# Side-chain swaps in a minibinder against a Dabb family protein

The target is a Dabb family protein from Rubrobacter marinus, possibly just one domain of it. The site centres on a strand near its C-terminus and the neighbouring loops.

Target sequence: MPRIVAGLERRGPRPRRAPLEGKALIDHLVLFTVKEDASAEDVQDMLEGLRALRNKVPSVIDLSVGENFSERGGPFTHGLFARFQTPDDLQAYLKHPEHRAAADKLNTFADPNRIVVDYDHGL

Starting binder, 76 residues: MSERSRREELIAAAIALLASLLRVHPNAQVTVPAGLAEEVVSRIRRNGLRVEGIEAFKDSDGRPWATIYVRRRRSR

Folding the sequences together gives this model.
Amino acid sequence: MPRIVAGLERRGPRPRRAPLEGKALIDHLVLFTVKEDASAEDVQDMLEGLRALRNKVPSVIDLSVGENFSERGGPFTHGLFARFQTPDDLQAYLKHPEHRAAADKLNTFADPNRIVVDYDHGL
Amino acid sequence: MSERSRREELIAAAIALLASLLRVHPNAQVTVPAGLAEEVVSRIRRNGLRVEGIEAFKDSDGRPWATIYVRRRRSR
């Protein structure tokens, strides 16, 4: 069962999103909180695995992850940013075996309460 | 920190981020734990943003999530 698209129903493309062909970049943001009891070594390994996705997953245009130093950062200790050409490229990333391996480490060393935001640059 | 306080912090952060992004971008989607979706939808609307849809799903551990599709209102 595809997890990322396996909701109750996946609606097709939004009707007015597509007018900007060739300019529809998708940004993917994840804000998360590393568990207080995770060792520095484990956290570093997790972050390195996430950073490596930049080169291991062909659909990724760019990716970074790092510590949140914002005064307005809320409870989140870290953020991940990734960029894709199309929504299909984001889905390919989310389904990629290397992503699953990195996400498993994230699920181990970070609080499960996190937020994911995706937005469309094309408009 | 209480569970309710953690929920409120997550919701507030999601709303602040969406509001900031949607000042520049025409639409976005946010994915939160499914139990928070109703509150997040209510807060999105209270902040003058438009909810276009909601999609529920479960992750590989069986944990329930909801993706909320959001559009900026046209400025007046």

At the outset, the binder's first strand pairs with the target through backbone hydrogen bonds to Val116 and Asp118. Its first helix lies across the target's Pro75, Phe76, Ile115, Val117 and Tyr119. All structures and binding effects here are computed, not measured, and may be mistaken. Each mutant is compared with the parent, meaning the best design so far.

## A13V

The binder's Ala13, in the first helix, rests against the target's Phe76. With valine there, predicted affinity is higher. Val13 touches the same ring, and its two extra methyl groups probably fill the space beside it more completely. The swap is carried forward.

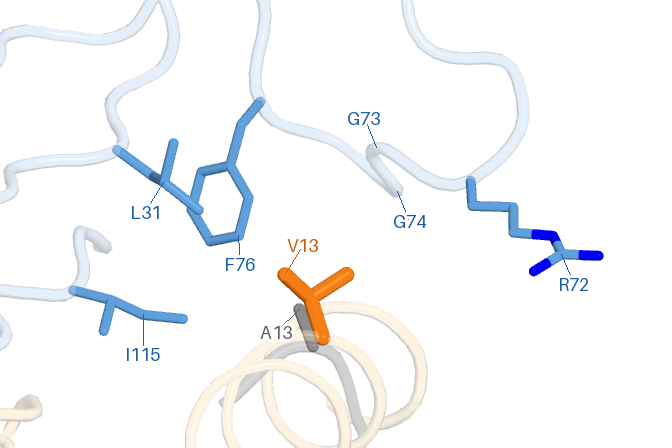
A13V beside the target's Phe76, Ile115 and Gly73, with the old side chain gray, the new one orange and target residues blue. Each close-up shows one of several predicted models, with close polar atoms joined by dashes; the text goes by what most predictions agree on, which may be fewer bonds.

## R63E

On the binder's third strand, Arg63 lies against the target's Pro112. Computed binding goes down sharply when it becomes glutamate, so Arg63 stays. Glu63 makes no lasting contact. The shorter side chain likely cannot reach the proline, and its negative charge may sit poorly near the target's Asp111.

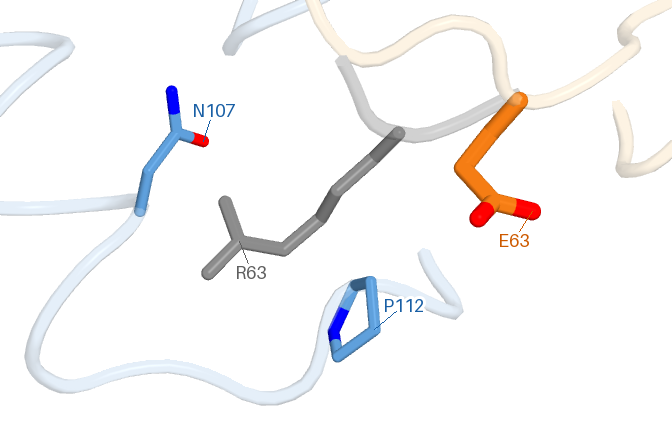
R63E with the target's Asn107 and Pro112.

## Q29N and W65M

Gln29, on the binder's first strand, meets the target's Asp118 through a backbone hydrogen bond, a further hydrogen bond and close packing. Trp65, on the third strand, leans on the target's Arg114. Together these swaps are expected to reduce affinity, and the parent stands.

Asn29 keeps only the backbone bond and Met65 loses hold of the target, although Val13 gains a contact with the target's Ile115. An indole makes a good partner for arginine, so losing it is a plausible cost, but the two swaps cannot be separated here.

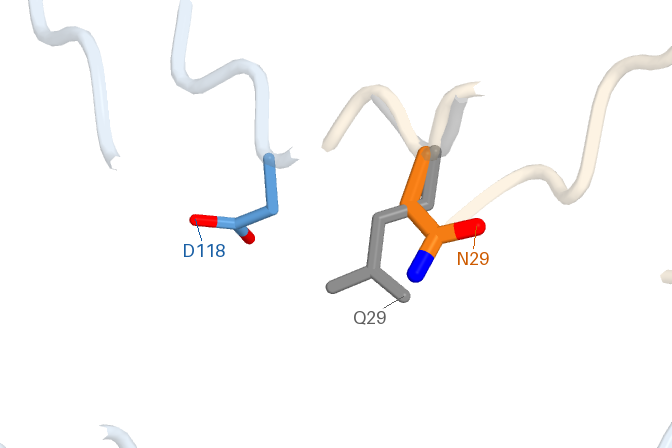
Q29N at the target's Asp118, with the old binder laid onto the new pose.

## A28L

Ala28, on the binder's first strand, only grazes the target's Asp118 and Tyr119. Leucine leaves predicted affinity about the same and is not kept. It reaches the target's Val117 and Tyr119, but the binder's Leu10, Ala14 and Leu17 lose their respective contacts with Asn113, Ile115 and Val117. The strand seems to gain what the helix gives up.

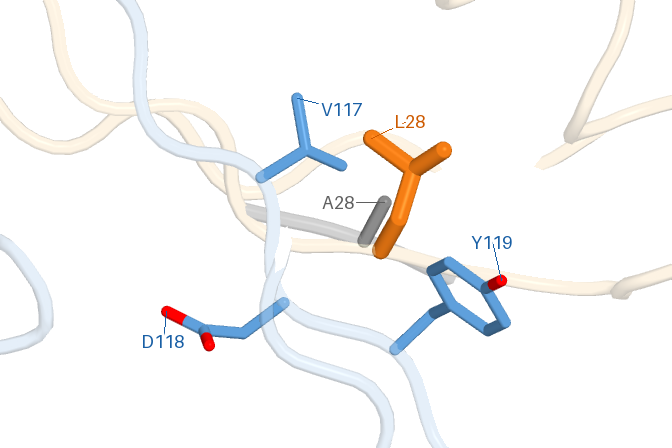
A28L with the target's Val117, Asp118 and Tyr119.

## E9Y

In the binder's first helix, Glu9 brushes the target's Gly74 and Pro75. The tyrosine mutant is far inferior by the score and is dropped. Its ring does settle against both residues, but the pose shifts. The binder's Leu10 leaves Phe76 and Ala14 leaves Ile115, which Val13 now touches. Making room for the ring probably unseats the helix.

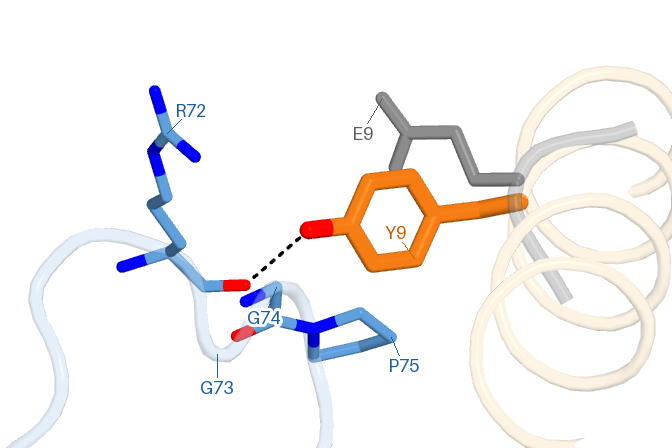
E9Y at the target's Gly74 and Pro75, with the old binder laid onto the new pose.

## S60V

The binder's loop residue Ser60 forms a hydrogen bond with the target's Arg100. Computed binding is essentially unchanged with valine, and serine remains. Val60 cannot make that side-chain bond and touches the target's Ile4 instead, apparently an even exchange.

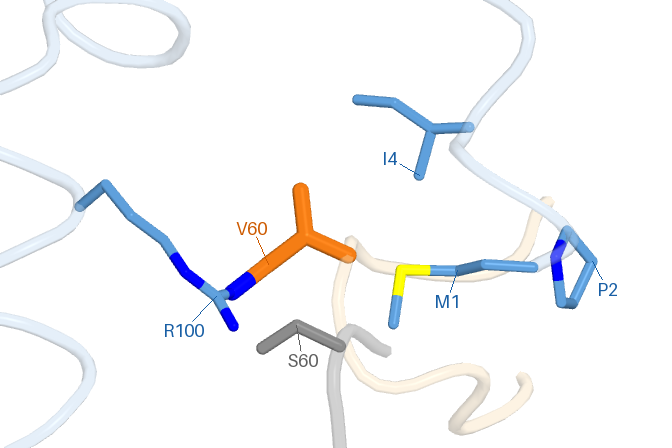
S60V with the target's Met1, Pro2, Ile4 and Arg100.

## F57W

Phe57, on the binder's second strand, has no consistent partner on the target in this parent. Enlarging it to tryptophan makes little difference to predicted affinity. The indole finds no partner either, which would explain the indifference, and the parent is unchanged.

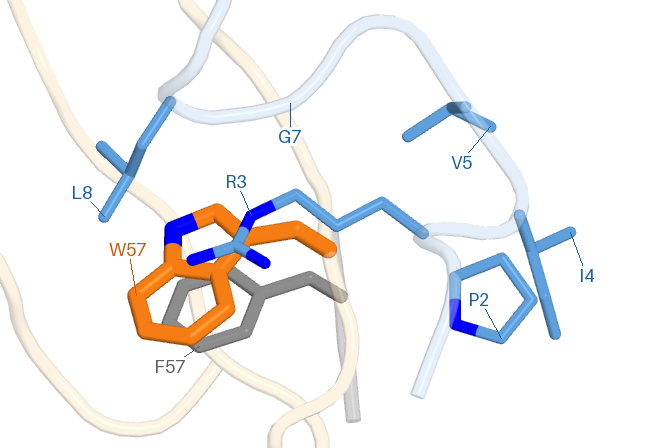
F57W near the target's N-terminal residues, including Ile4, Val5 and Leu8.

## H25K and Q29N

His25, in the loop after the binder's first helix, touches the target's Tyr119 and His121 and hydrogen-bonds to the backbone of Asp120 and His121. Gln29 has its packing and hydrogen bonds with the target's Asp118. Predicted affinity increases with this pair, and both swaps enter the parent.

Lys25 preserves the histidine's contacts and extends to the target's Leu123, touching it and bonding to its backbone. The binder's Pro26 also meets Leu123, while Asn29 again keeps only its backbone bond. A long, flexible, positive side chain should suit the backbone oxygens of this tail, but neither swap is tested alone, so the credit belongs to the pair.

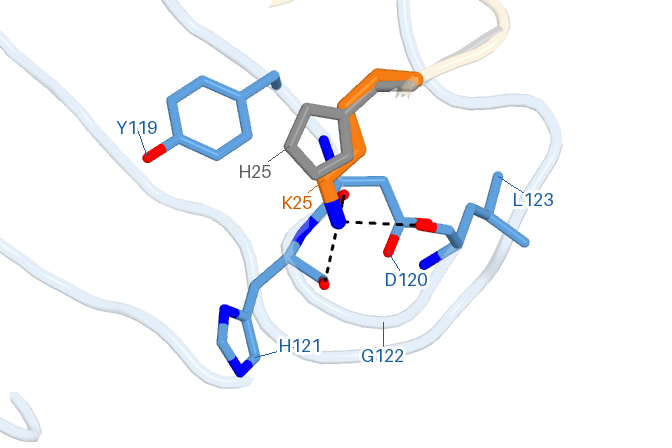
H25K along the target's Tyr119 to Leu123, with the old binder laid onto the new pose.

## E55L

Glu55, on the binder's second strand, forms a salt bridge with the target's Arg10 in the starting design but has no stable contact in the current parent. The leucine mutant is comparable by the score and is set aside. The pose shifts, yet Leu55 also stays free of the target, suggesting that little depends on that bridge.

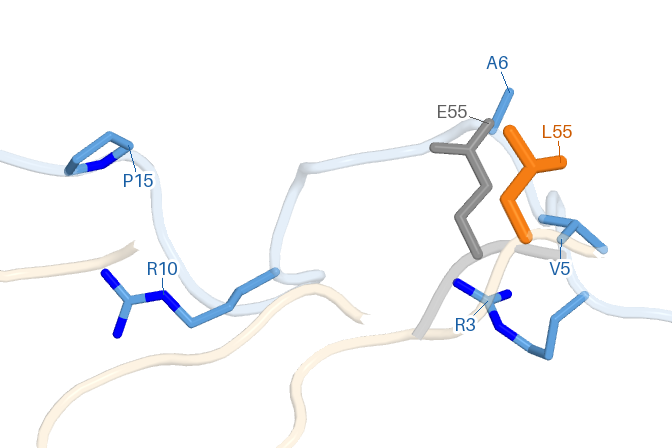
E55L with the target's Arg3, Val5, Arg10 and Pro15.

## L36V

Leu36, in the binder's second helix, makes no sustained contact with the target. Shortening it to valine leaves computed binding roughly level, and leucine is retained. Val36 does not engage the target either, so there is presumably nothing at the interface to lose.

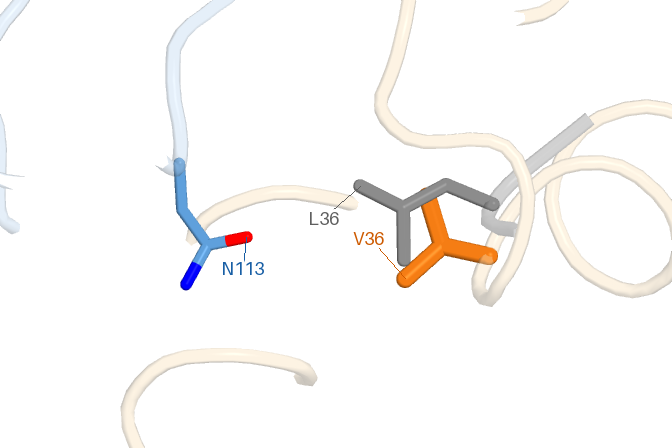
L36V near the target's Asn113.

## A28F

The binder's Ala28 sits in light contact with the target's Val117, Asp118 and Tyr119. With phenylalanine, predicted affinity is much lower, so alanine stays.

The ring meets Tyr119 and the pose moves. The binder gains a salt bridge from Arg6 to Asp111 and a contact from Tyr69 to Pro15, but its Pro26 leaves Leu123 and its Asp61 loses a hydrogen bond to Asn107. Since leucine was tolerated in an earlier parent, the rigid ring may simply be too bulky beside the paired strands.

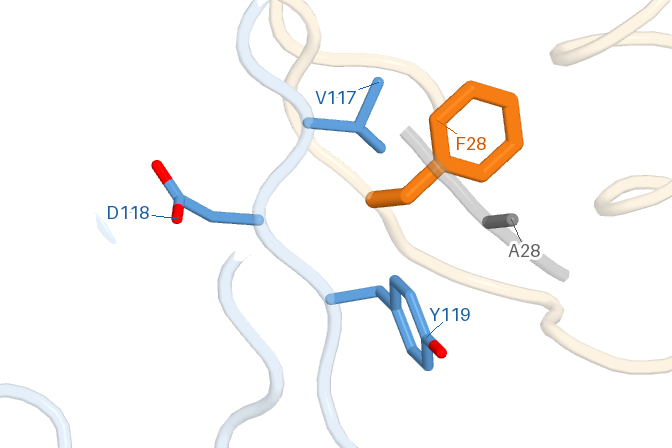
A28F with the target's Val117, Asp118 and Tyr119.

## K25E

The binder's Lys25 runs along the target's Tyr119, His121 and Leu123, bonding to the backbone of Asp120, His121 and Leu123. Predicted affinity decreases when the charge is reversed, and lysine is kept. Glu25 manages only contact with Tyr119 and a hydrogen bond to His121. Unlike lysine or histidine, a carboxylate cannot donate hydrogen bonds to backbone oxygens, which likely accounts for the loss.

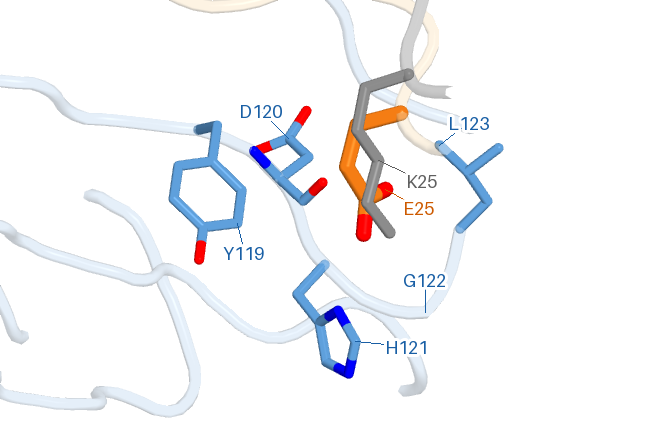
K25E along the target's Tyr119 to Leu123.

## L21F

Leu21, late in the binder's first helix, nestles against the target's Tyr119. Phenylalanine is expected to reduce affinity greatly and is discarded. The mutant cannot be placed reliably on the target, so its contacts offer no explanation. Crowding by the larger ring is one possibility.

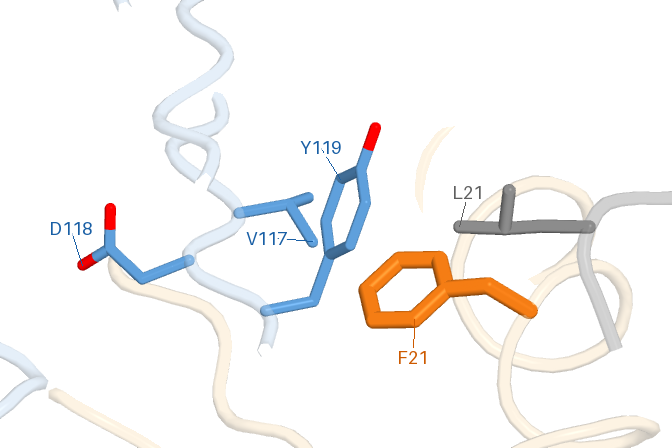
L21F with the target's Val117, Asp118 and Tyr119.

## L10M

From the first helix, the binder's Leu10 touches the target's Phe76, Asn113 and Ile115. Computed binding goes up with methionine, which joins the parent.

Met10 keeps Phe76 and Asn113 and exchanges Ile115 for Pro75. The binder's Arg6 also gains a salt bridge with Asp111, and Val13 reaches Gly73. An unbranched, flexible side chain probably lets the helix settle more comfortably against the target's glycine-rich loop.

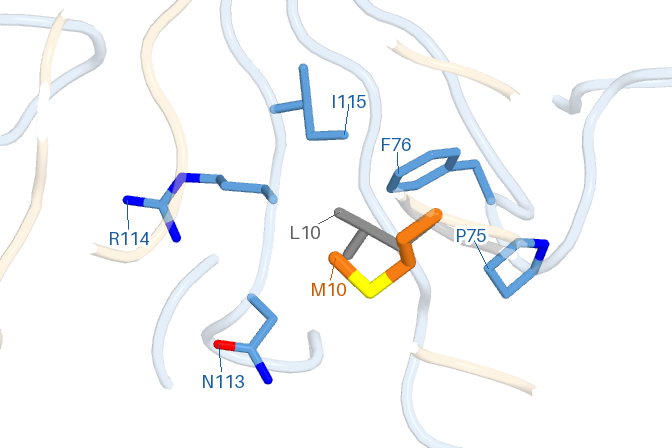
L10M among the target's Pro75, Phe76, Asn113 and Ile115.

## K58N

Lys58, on the binder's second strand, makes only glancing contact with the target's Arg10. Asparagine has no clear effect on predicted affinity and is not adopted. Asn58 stays clear of the target, and the binder's Leu17 loses a contact with the target's Leu29. Neither loss appears to matter much.

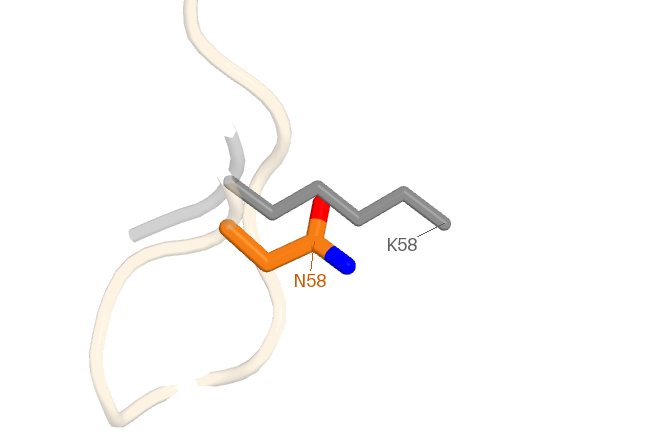
K58N, with no target residue close enough to be drawn.

## L36W

The binder's Leu36, in the second helix, still has no regular partner on the target. Tryptophan here is expected to enhance affinity, and it is carried forward.

Trp36 lies against the target's Asn113 and Ile115, while the binder's Met10 releases Asn113. The large indole seems to span a gap that neither leucine nor valine can cross. It also covers Ile115, which position 10 gave up on becoming methionine.

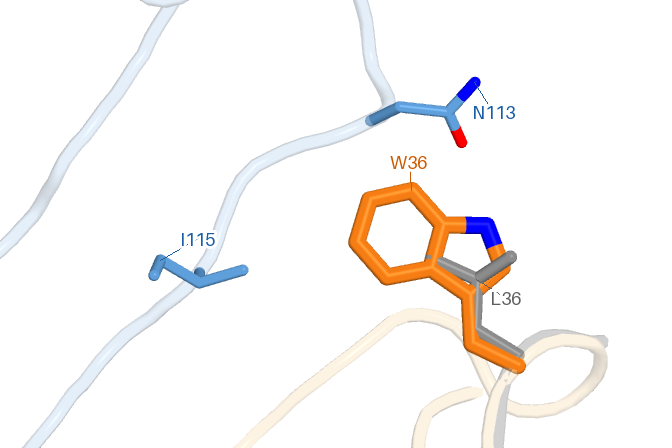
L36W with the target's Asn113 and Ile115.

## V24I and K58E

Val24, at the end of the binder's first helix, skims the target's Leu123, and Lys58 skims the target's Glu9, Arg10 and Arg11. Computed binding holds about steady for the double mutant, so the parent remains.

Ile24 still only grazes Leu123, and Glu58 lightly touches the target's Ile4 and Glu9. The pose shifts and the binder's Lys25 loses its packing against Leu123. Both positions look peripheral, though opposing effects could be cancelling.

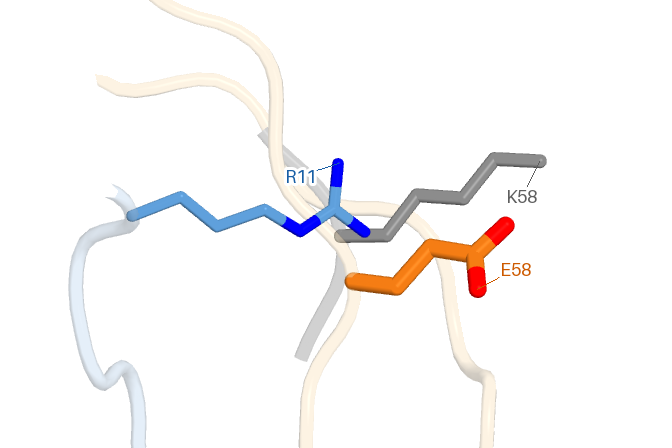
K58E near the target's Arg11.

## The resulting design

The best design carries L10M, A13V, H25K, Q29N and L36W. Its predicted affinity is far higher than that of the start, and its interface is modelled with confidence.

Final sequence: MSERSRREEMIAVAIALLASLLRVKPNANVTVPAGWAEEVVSRIRRNGLRVEGIEAFKDSDGRPWATIYVRRRRSR

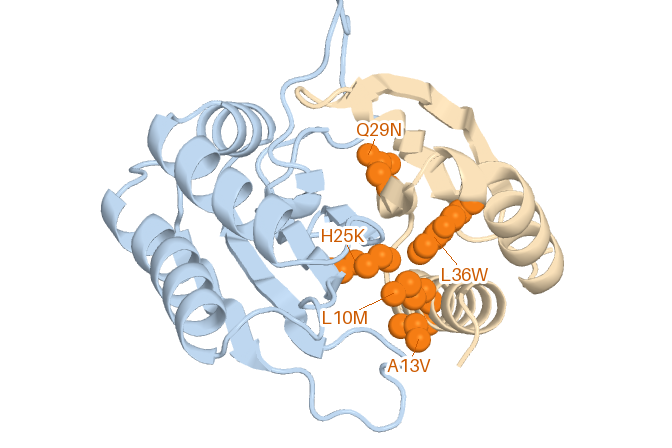
The whole final complex, with the target pale blue, the binder pale orange and the side chains that differ from the start as orange spheres.

## What this target wants from a binder

The predictions favor a paired strand flanked by well-fitted hydrophobic side chains. The binder's Asn29 and Thr31 make backbone bonds to the target's Asp118 and Val116, while Val30 and Val32 cover Val117 and Ile115. On the first helix, flexible methionine at 10 and compact valine at 13 suit the target's loop from Gly73 to Phe76, and leucine at 21 suits Tyr119. Position 36 benefits from a side chain large enough to reach the target's Asn113 and Ile115, as tryptophan does.

At the edges, the models prefer a long hydrogen-bond donor at binder position 25 for the target's C-terminal tail, with lysine tested alongside Asn29. They also favor keeping Arg63 by the target's Pro112 and Asn107 and, less certainly, Trp65 by Arg114. The swaps tried at binder positions 24, 55, 57, 58 and 60 make little predicted difference.

The predictions argue against glutamate at binder positions 25 and 63, and against the aromatic rings tried at 9, 21 and 28. Added bulk appears to help where it fills a gap without unseating the helix or the paired strands.